# Mutating a minibinder against rice glucosamine 6-phosphate N-acetyltransferase 2

The surface covered by this binder combines exposed loop backbone with a helix bearing both charged and nonpolar side chains. It belongs to probable glucosamine 6-phosphate N-acetyltransferase 2 of Oryza sativa subsp. japonica, and a 65-residue minibinder meets it with its second and third helices.

Target sequence: MASTSPEPSTAAAVAETGCSVQIRRLEATDHEKGFVALLSQLSACPDLTASEFAACFADLAALGDDHVILVAEDPAAPESRILATGCLFVERKFLRGGGKVGHVEDVVVDAAARGRGLGLRVVRRLVEIAKEAGCYKVILDCTPELRAYYAKCGFVEKGVQMAIYF

Starting binder: QRTYVYINFDRESFEAILAELEESGSMSPQSLQVLEEYIDDGDLDDAAQMLRDFYESRGEEFRVV

Co-folded model of the target and the binder:
Amino acid sequence: MASTSPEPSTAAAVAETGCSVQIRRLEATDHEKGFVALLSQLSACPDLTASEFAACFADLAALGDDHVILVAEDPAAPESRILATGCLFVERKFLRGGGKVGHVEDVVVDAAARGRGLGLRVVRRLVEIAKEAGCYKVILDCTPELRAYYAKCGFVEKGVQMAIYF
Amino acid sequence: QRTYVYINFDRESFEAILAELEESGSMSPQSLQVLEEYIDDGDLDDAAQMLRDFYESRGEEFRVV
Repeated sequence: MASTSPEPSTAAAVAETGCSVQIRRLEATDHEKGFVALLSQLSACPDLTASEFAACFADLAALGDDHVILVAEDPAAPESRILATGCLFVERKFLRGGGKVGHVEDVVVDAAARGRGLGLRVVRRLVEIAKEAGCYKVILDCTPELRAYYAKCGFVEKGVQMAIYF
Repeated sequence: QRTYVYINFDRESFEAILAELEESGSMSPQSLQVLEEYIDDGDLDDAAQMLRDFYESRGEEFRVV
């Protein structure tokens, strides 16, 4: 329902909804901002102790730009909550004269953050990073119903995922 | 064995099937979020295409009436 501009005093409310969400790399303190709980909305992700999180974070950080985790943070929220995430893994190979392939993994948007386009924003940034890193392609796997969604980022269907679980 | 899923092309019908899919757990959380976003934004053509792809991958046919 469109109305005349809300009361002038609602300028703070407009700022509140404006551009608060920031897409940035994961930081060690994001454990405290609900990062593990967010991942649990995607797949099994039981709580990690602070020392377990720190160890995983340090191991991944040591991979440098070959392993990039982005988060969408809302600093306007009381806890500066993480609302979305996605991962880029850069596979180095001998093909294409030492070429690189980007892999997008673990894309999830918090159920409460729907309608804000955060998922595609995160994926687009990951694709951009892969291109900047010199990857000759970026790939991901998704369920059939998400094909059109990822097509909005330029992905096309190429094949099927094969998996062995232990 | 083919089965058919039919809904009316209106927001209320898409909200109902979203609730059913969420309750049954048959659609992944990521897919549910995208479907809900389409419905909330009024992108009902996108929602329909997504549901068509979902049901077809499971051996079912989805139609909007």

The target's loops present Val107 to Val109 and Arg114 to Gly117. Thr143 leads into the helical stretch from Pro144 to Lys152, and Leu42 lies on another helix.

All structures and effects on binding described here come from computer prediction, not experiment. Each mutation is made in the binder, and each mutant is built from and compared with the reference, the best design so far.

## Glu37→Asp

Glu37→Asp leaves predicted binding about the same. Glu37, in helix 2, lies against the target's Gly115 and hydrogen-bonds to the backbone of Gly117. The shorter aspartate bonds to the Gly115 backbone instead, suggesting that this loop accommodates either length. The starting design remains the reference.

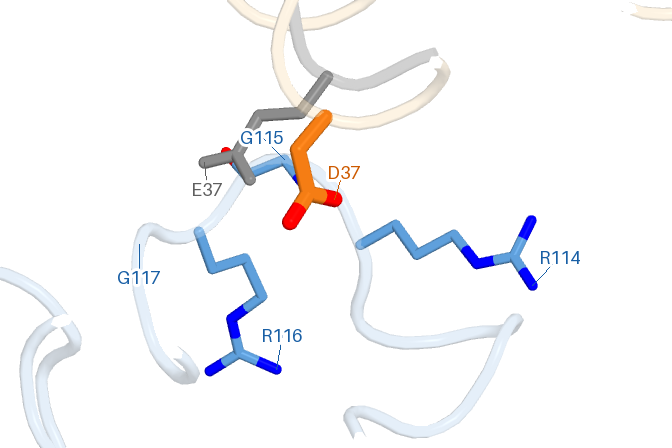
Glu37→Asp beside target Arg114 to Gly117, with the old side chain gray, the new one orange and the target's residues blue. Here and below, any dashes link polar atoms that lie close in one sampled model; the text follows the consensus of the predictions, so the two can differ.

## Ser31→Thr

Ser31→Thr is predicted to bind far worse. In helix 2, Ser31 hydrogen-bonds to the target's Thr143 and Glu145, whereas the mutant cannot be placed reliably on the target. Threonine keeps the hydroxyl, so its added methyl group may crowd the site or disturb the helix.

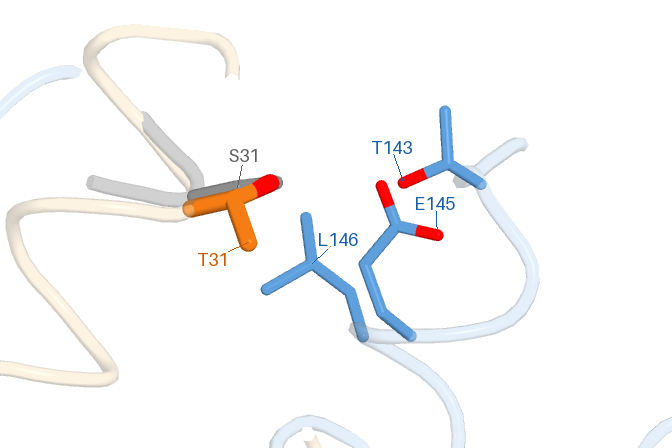
Ser31→Thr with target Thr143, Glu145 and Leu146.

## Glu36→Asp and Met50→Leu

Together, Glu36→Asp and Met50→Leu are neither favored nor disfavored by the calculation. Asp36, in helix 2, preserves the salt bridge to the target's Arg114, and Leu50, in helix 3, rests on Glu145 as methionine does. The binder's Gln30, however, loses contact with Leu146 and Tyr150. A neutral pair can conceal opposing effects. Neither mutation is kept.

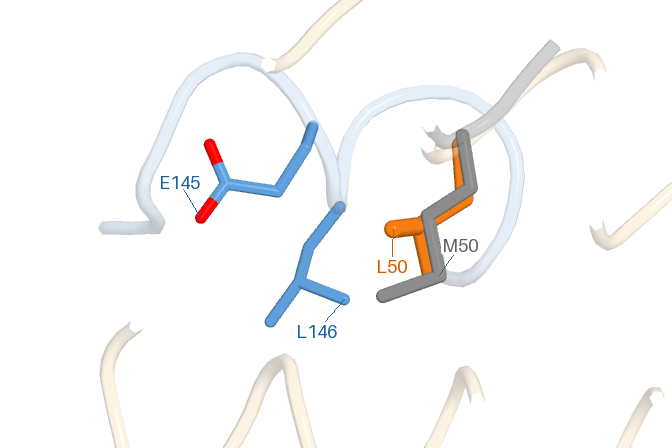
Met50→Leu with target Glu145 and Leu146.

## Pro29→Thr and Ser31→Arg

The combination of Pro29→Thr and Ser31→Arg is strongly disfavored by the calculation, which finds no dependable binding arrangement. Pro29, in helix 2, only grazes the target's Gln41, while Ser31 supplies hydrogen bonds. Replacing the small serine with arginine is the likelier cause, although the pair cannot establish this.

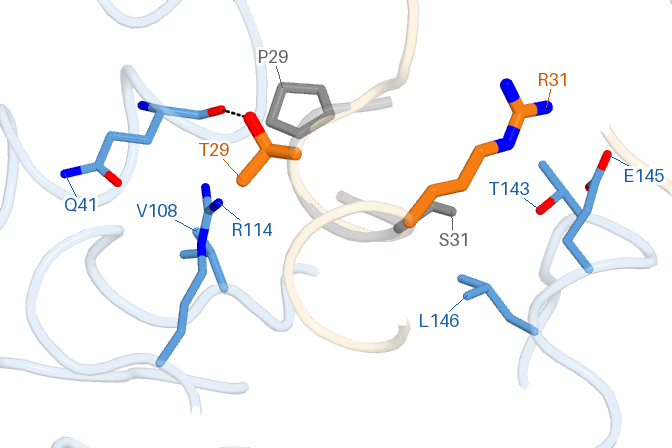
Pro29→Thr and Ser31→Arg with target residues including Gln41, Thr143 and Glu145.

## Gln30→Glu and Asp40→Gln

With Gln30→Glu and Asp40→Gln, both in helix 2, the design is predicted to bind better. Glu30 gives up glutamine's hydrogen bond to the target's Val107 backbone, keeps the contacts with Leu146 and Tyr150, and reaches Leu42. Gln40 lies against Arg114, replacing a salt bridge.

Nearby, the binder's Gln33 takes over the Val107 bond and Pro29 meets Leu42. The helix may sit more snugly, but neither mutation can be credited alone. This mutant becomes the reference.

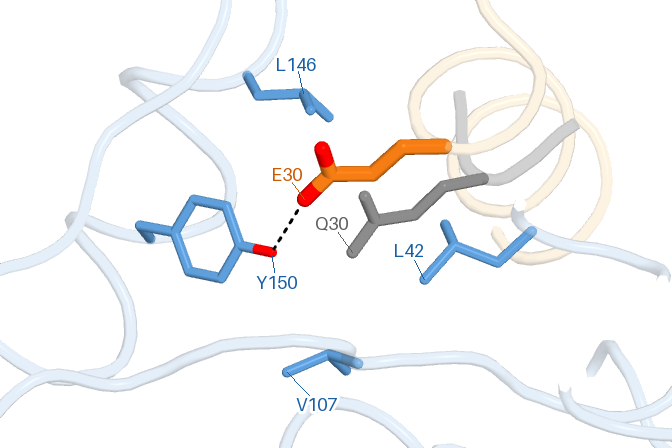
Gln30→Glu with target Leu42, Val107, Leu146 and Tyr150.

## Glu30→Pro

Glu30→Pro is predicted to bind worse. Proline still touches the target's Leu42, but misses Leu146 and cannot hydrogen-bond to Tyr150. The binder's Gln33 and Tyr38 also lose contacts, suggesting that position 30 helps seat the rest of the helix.

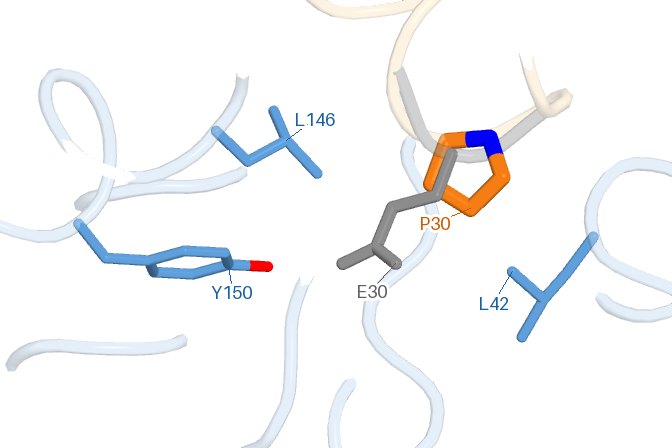
Glu30→Pro with target Leu42, Leu146 and Tyr150.

## Ser31→Gly

The calculation strongly disfavors Ser31→Gly. The hydrogen bonds to the target's Thr143 and Glu145 disappear, and glycine merely brushes Leu146. Since glycine cannot crowd the site, smallness alone seems insufficient: the hydroxyl probably matters too, as may glycine's tendency to loosen helices.

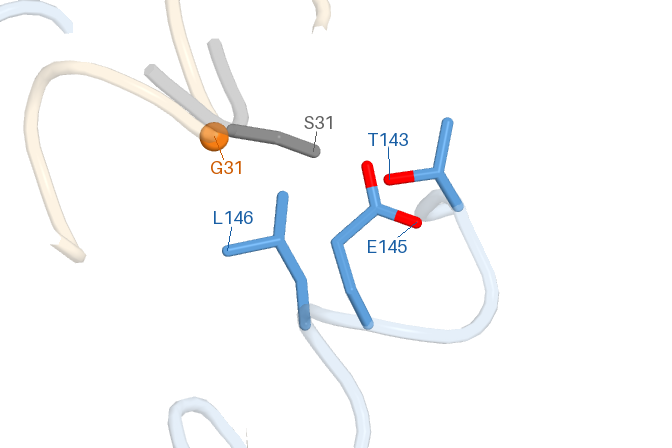
Ser31→Gly with target Thr143, Glu145 and Leu146.

## Glu36→Asp

On its own, Glu36→Asp is favored by the calculation and becomes the reference. Both acids lie against the target's Arg114 and form a salt bridge with it, so the contacts do not explain the gain. The earlier neutral result involved Leu50 and a different reference, a reminder that context can matter.

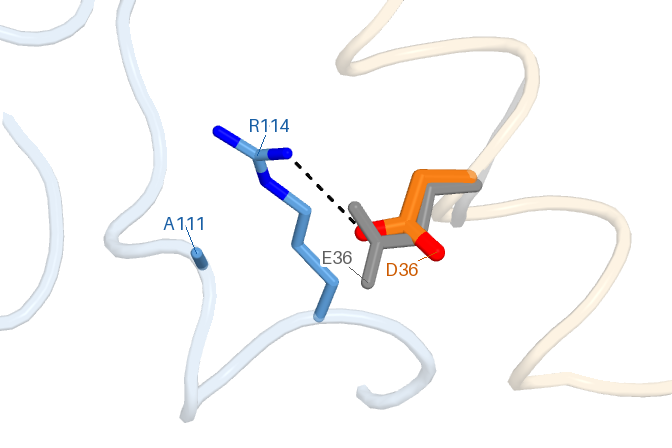
Glu36→Asp with target Ala111 and Arg114.

## Pro29→Arg and Gln33→Met

Pro29→Arg with Gln33→Met makes little difference to predicted binding, and neither is kept. Arg29 retains the contact with the target's Leu42 and adds a hydrogen bond to the Ser40 backbone. Met33, in helix 2, loses glutamine's bonds to the Val107 and Val109 backbone but lies against Val108, Val109 and Arg114. Nonpolar packing may compensate for the lost bonds.

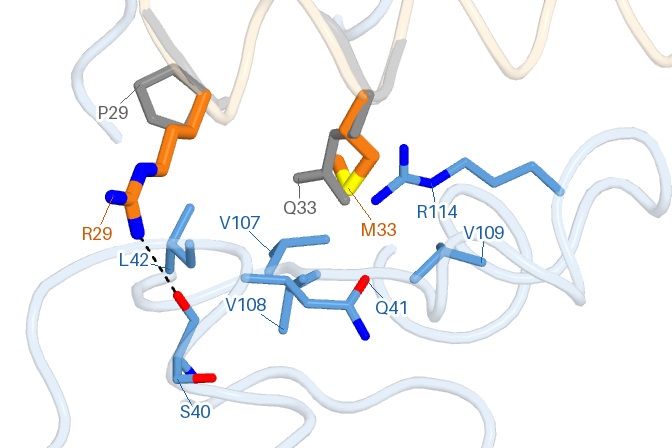
Pro29→Arg and Gln33→Met with target Ser40 to Leu42, Val107 to Val109 and Arg114.

## Pro29→Arg

Pro29→Arg alone is also predicted to bind about as well as the reference, which stays unchanged. Arginine again touches the target's Leu42 and bonds to the Ser40 backbone. That extra bond may only repay the cost of ordering a flexible side chain. This result also suggests that Met33 is roughly neutral in the preceding pair.

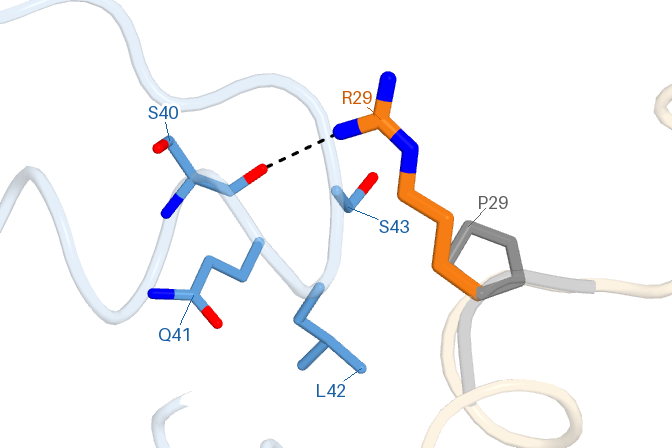
Pro29→Arg with target Ser40 to Ser43.

## Glu37→Asp and Met50→Leu

Pairing Glu37→Asp with Met50→Leu leaves predicted binding essentially unchanged. In this reference, Glu37 hydrogen-bonds along the target's backbone at Gly115, Arg116 and Gly117; aspartate reaches only Gly115. Leu50 maintains the Glu145 contact, and the binder's Ser31 now touches Leu146. Both mutations appear tolerable, but neither is carried forward.

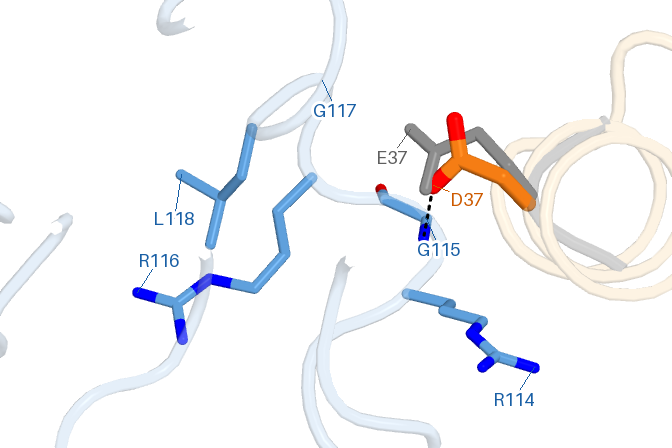
Glu37→Asp with target Arg114 to Leu118.

## Met50→Lys

Met50→Lys is predicted to bind much worse, with no reliable placement on the target. A positive charge beside the target's Glu145 might seem attractive. Yet methionine and leucine both pack against that residue, which suggests that this position needs nonpolar bulk, perhaps also to support the binder's own fold.

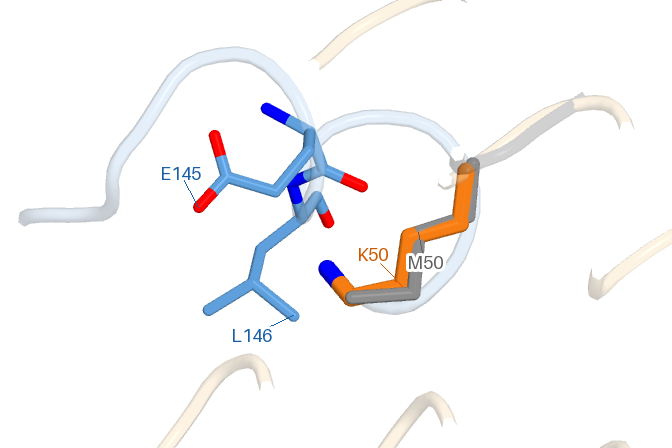
Met50→Lys, overlaid on the reference's pose, with target Glu145 and Leu146.

## Asp41→Ala

Asp41→Ala is predicted to bind better and becomes the reference. Both residues touch the target's Gly115 from helix 2, so the contacts offer no clear explanation. Alanine suits helices, and it removes a charge near the binder's acidic Glu37; either effect could contribute.

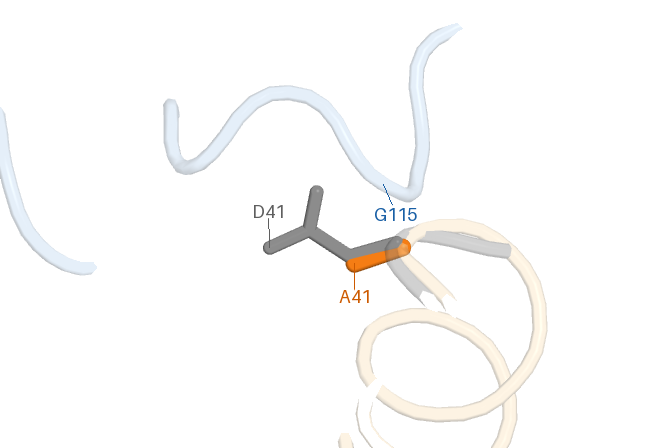
Asp41→Ala with target Gly115.

## Phe54→Ile

Phe54→Ile is disfavored by the calculation. Isoleucine still meets the target's Glu145, but Ser57, farther along helix 3, loses contact with Pro144. The broad aromatic ring may position this helix better than a smaller, branched side chain does.

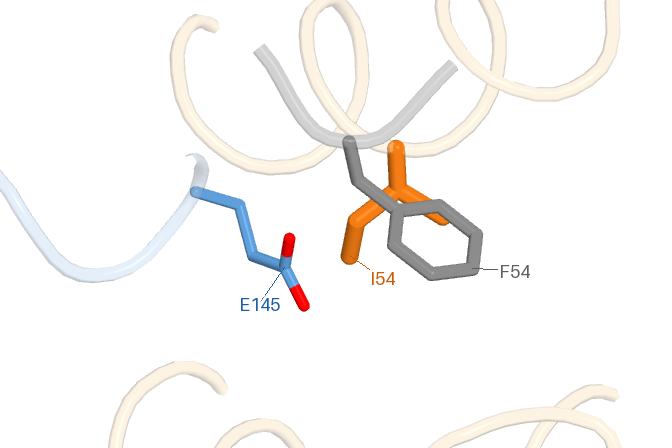
Phe54→Ile with target Glu145.

## Gln33→Arg

Gln33→Arg is predicted to bind worse. Arginine trades the bonds to the target's Val107 and Val109 backbone for one to Tyr149. Methionine loses the same bonds without evident cost, so the likelier problem is arginine's bulk or its charge beside the target's Arg114. Consistent with a disturbed fit, the binder's Glu30 leaves Leu42 and Glu37 leaves Gly115.

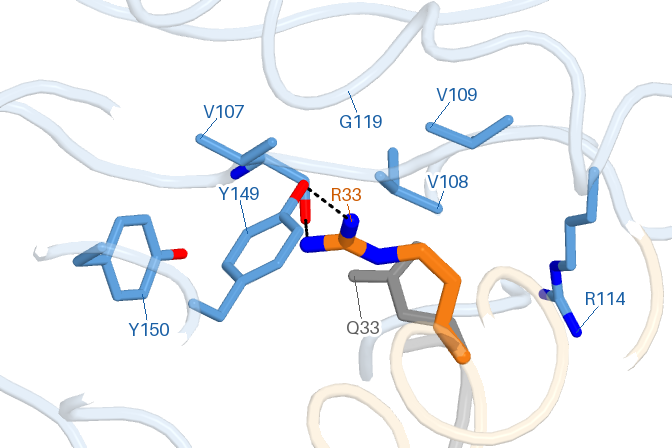
Gln33→Arg with target residues including Val107 to Val109, Arg114 and Tyr149.

## Met50→Arg

Met50→Arg is heavily disfavored by the calculation. Arginine replaces packing on the target's Glu145 with a hydrogen bond to its backbone, while the binder's Glu30 loses Leu146 and Tyr150. Together with the lysine mutant, this suggests that a long, positive side chain is a poor substitute for a nonpolar one here.

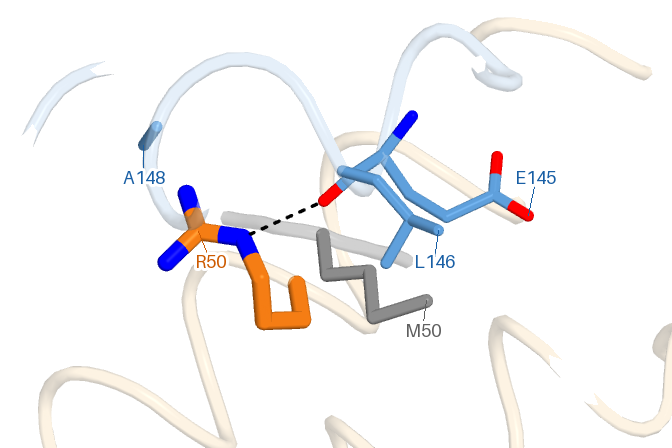
Met50→Arg with target Glu145, Leu146 and Ala148.

## Tyr38→Thr

The Tyr38→Thr mutant is predicted to bind worse. From helix 2, tyrosine lies against the target's Tyr149 and Lys152, whereas threonine, probably too short, makes no lasting contact. A salt bridge gained between the binder's Asp53 and the target's Arg147 does not offset the change.

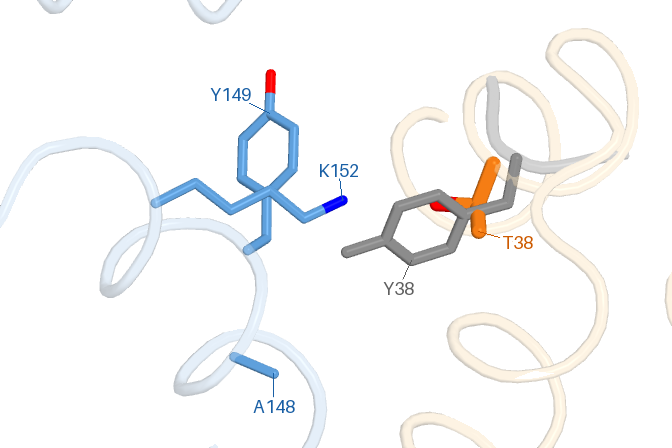
Tyr38→Thr with target Ala148, Tyr149 and Lys152.

## Glu30→Arg and Asp53→Val

The calculation disfavors Glu30→Arg combined with Asp53→Val. Arg30 keeps the target's Leu146 and Tyr150 and adds Val107 and Tyr149, but leaves Leu42. Val53, in helix 3, adds Pro144 to the existing Glu145 contact. Meanwhile, the binder's Gln33 and Glu37 lose backbone bonds to Val107 and Arg116, respectively. The new contacts may come at the expense of the fit along the loops, though the cost cannot be assigned to either mutation.

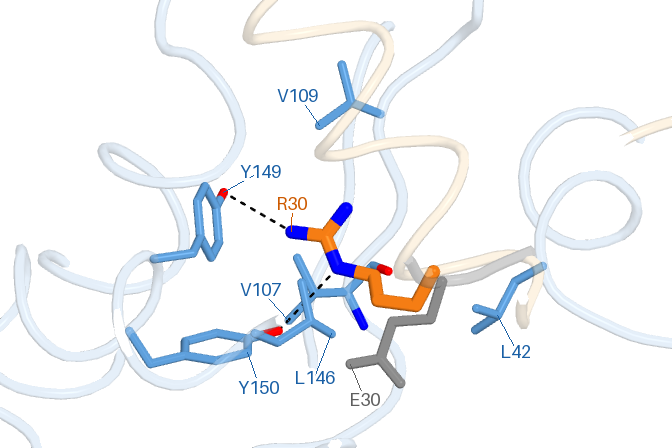
Glu30→Arg with target residues including Leu42, Leu146, Tyr149 and Tyr150.

## Ser31→Tyr

Ser31→Tyr is predicted to bind far worse. Tyrosine touches the target's Glu145 but loses serine's hydrogen bonds, and the binder's Met50, Asp53 and Phe54 all lose contact with that glutamate. The large ring probably props helix 3 away from the target.

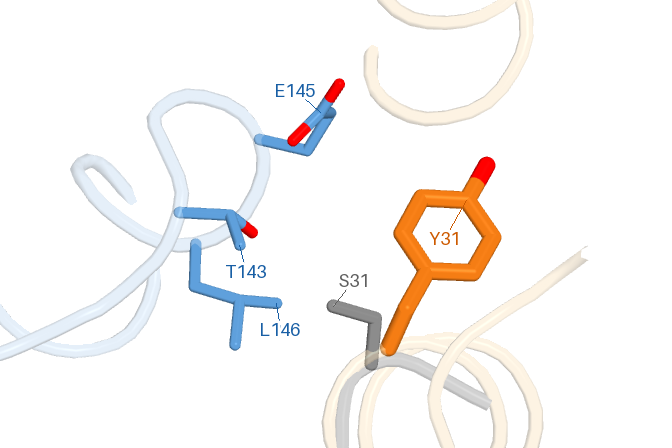
Ser31→Tyr with target Thr143, Glu145 and Leu146.

## The resulting design

The best design is the reference established by Asp41→Ala, which also carries Gln30→Glu, Glu36→Asp and Asp40→Gln. It is predicted to bind far better than the starting binder, and its interface is modelled with confidence.

Final binder: QRTYVYINFDRESFEAILAELEESGSMSPESLQVLDEYIQAGDLDDAAQMLRDFYESRGEEFRVV

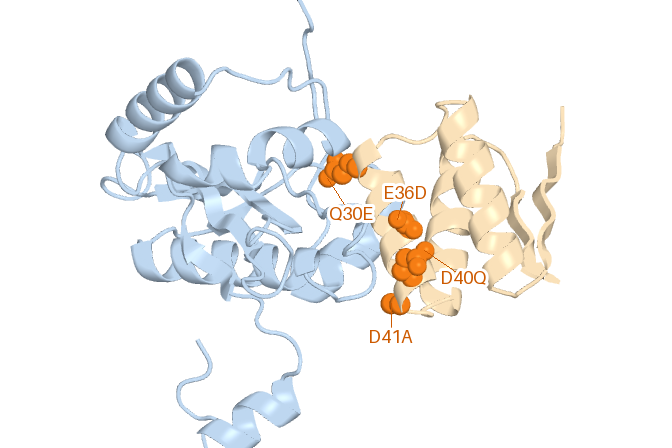
The whole final complex, with the target pale blue, the binder pale orange and the side chains that differ from the start as orange spheres.

## What the target asks of a binder

The predictions favor serine at binder position 31, where a small hydroxyl-bearing side chain bonds to the target's Thr143 and Glu145. Around that glutamate, they favor nonpolar packing from methionine or leucine at 50 and phenylalanine at 54.

Along helix 2, the favored design uses Glu30 to reach the target's Leu42, Leu146 and Tyr150, and Tyr38 to cover Tyr149 and Lys152. Val34 against Leu146 and Tyr149, and Asp46 paired with Lys152, persist from the start but are untested.

Facing the loops, the calculation favors aspartate at 36 for the target's Arg114, accepts either acid at 37 and an uncharged glutamine or methionine at 33, and prefers alanine to aspartate at 41. Gln40 is supported only together with Glu30. Position 29 tolerates proline or arginine.

The predictions argue most strongly against replacing Ser31 or placing a positive charge at 50. They also disfavor proline at 30, arginine at 33, and trading the aromatic rings at 38 and 54 for smaller, branched side chains.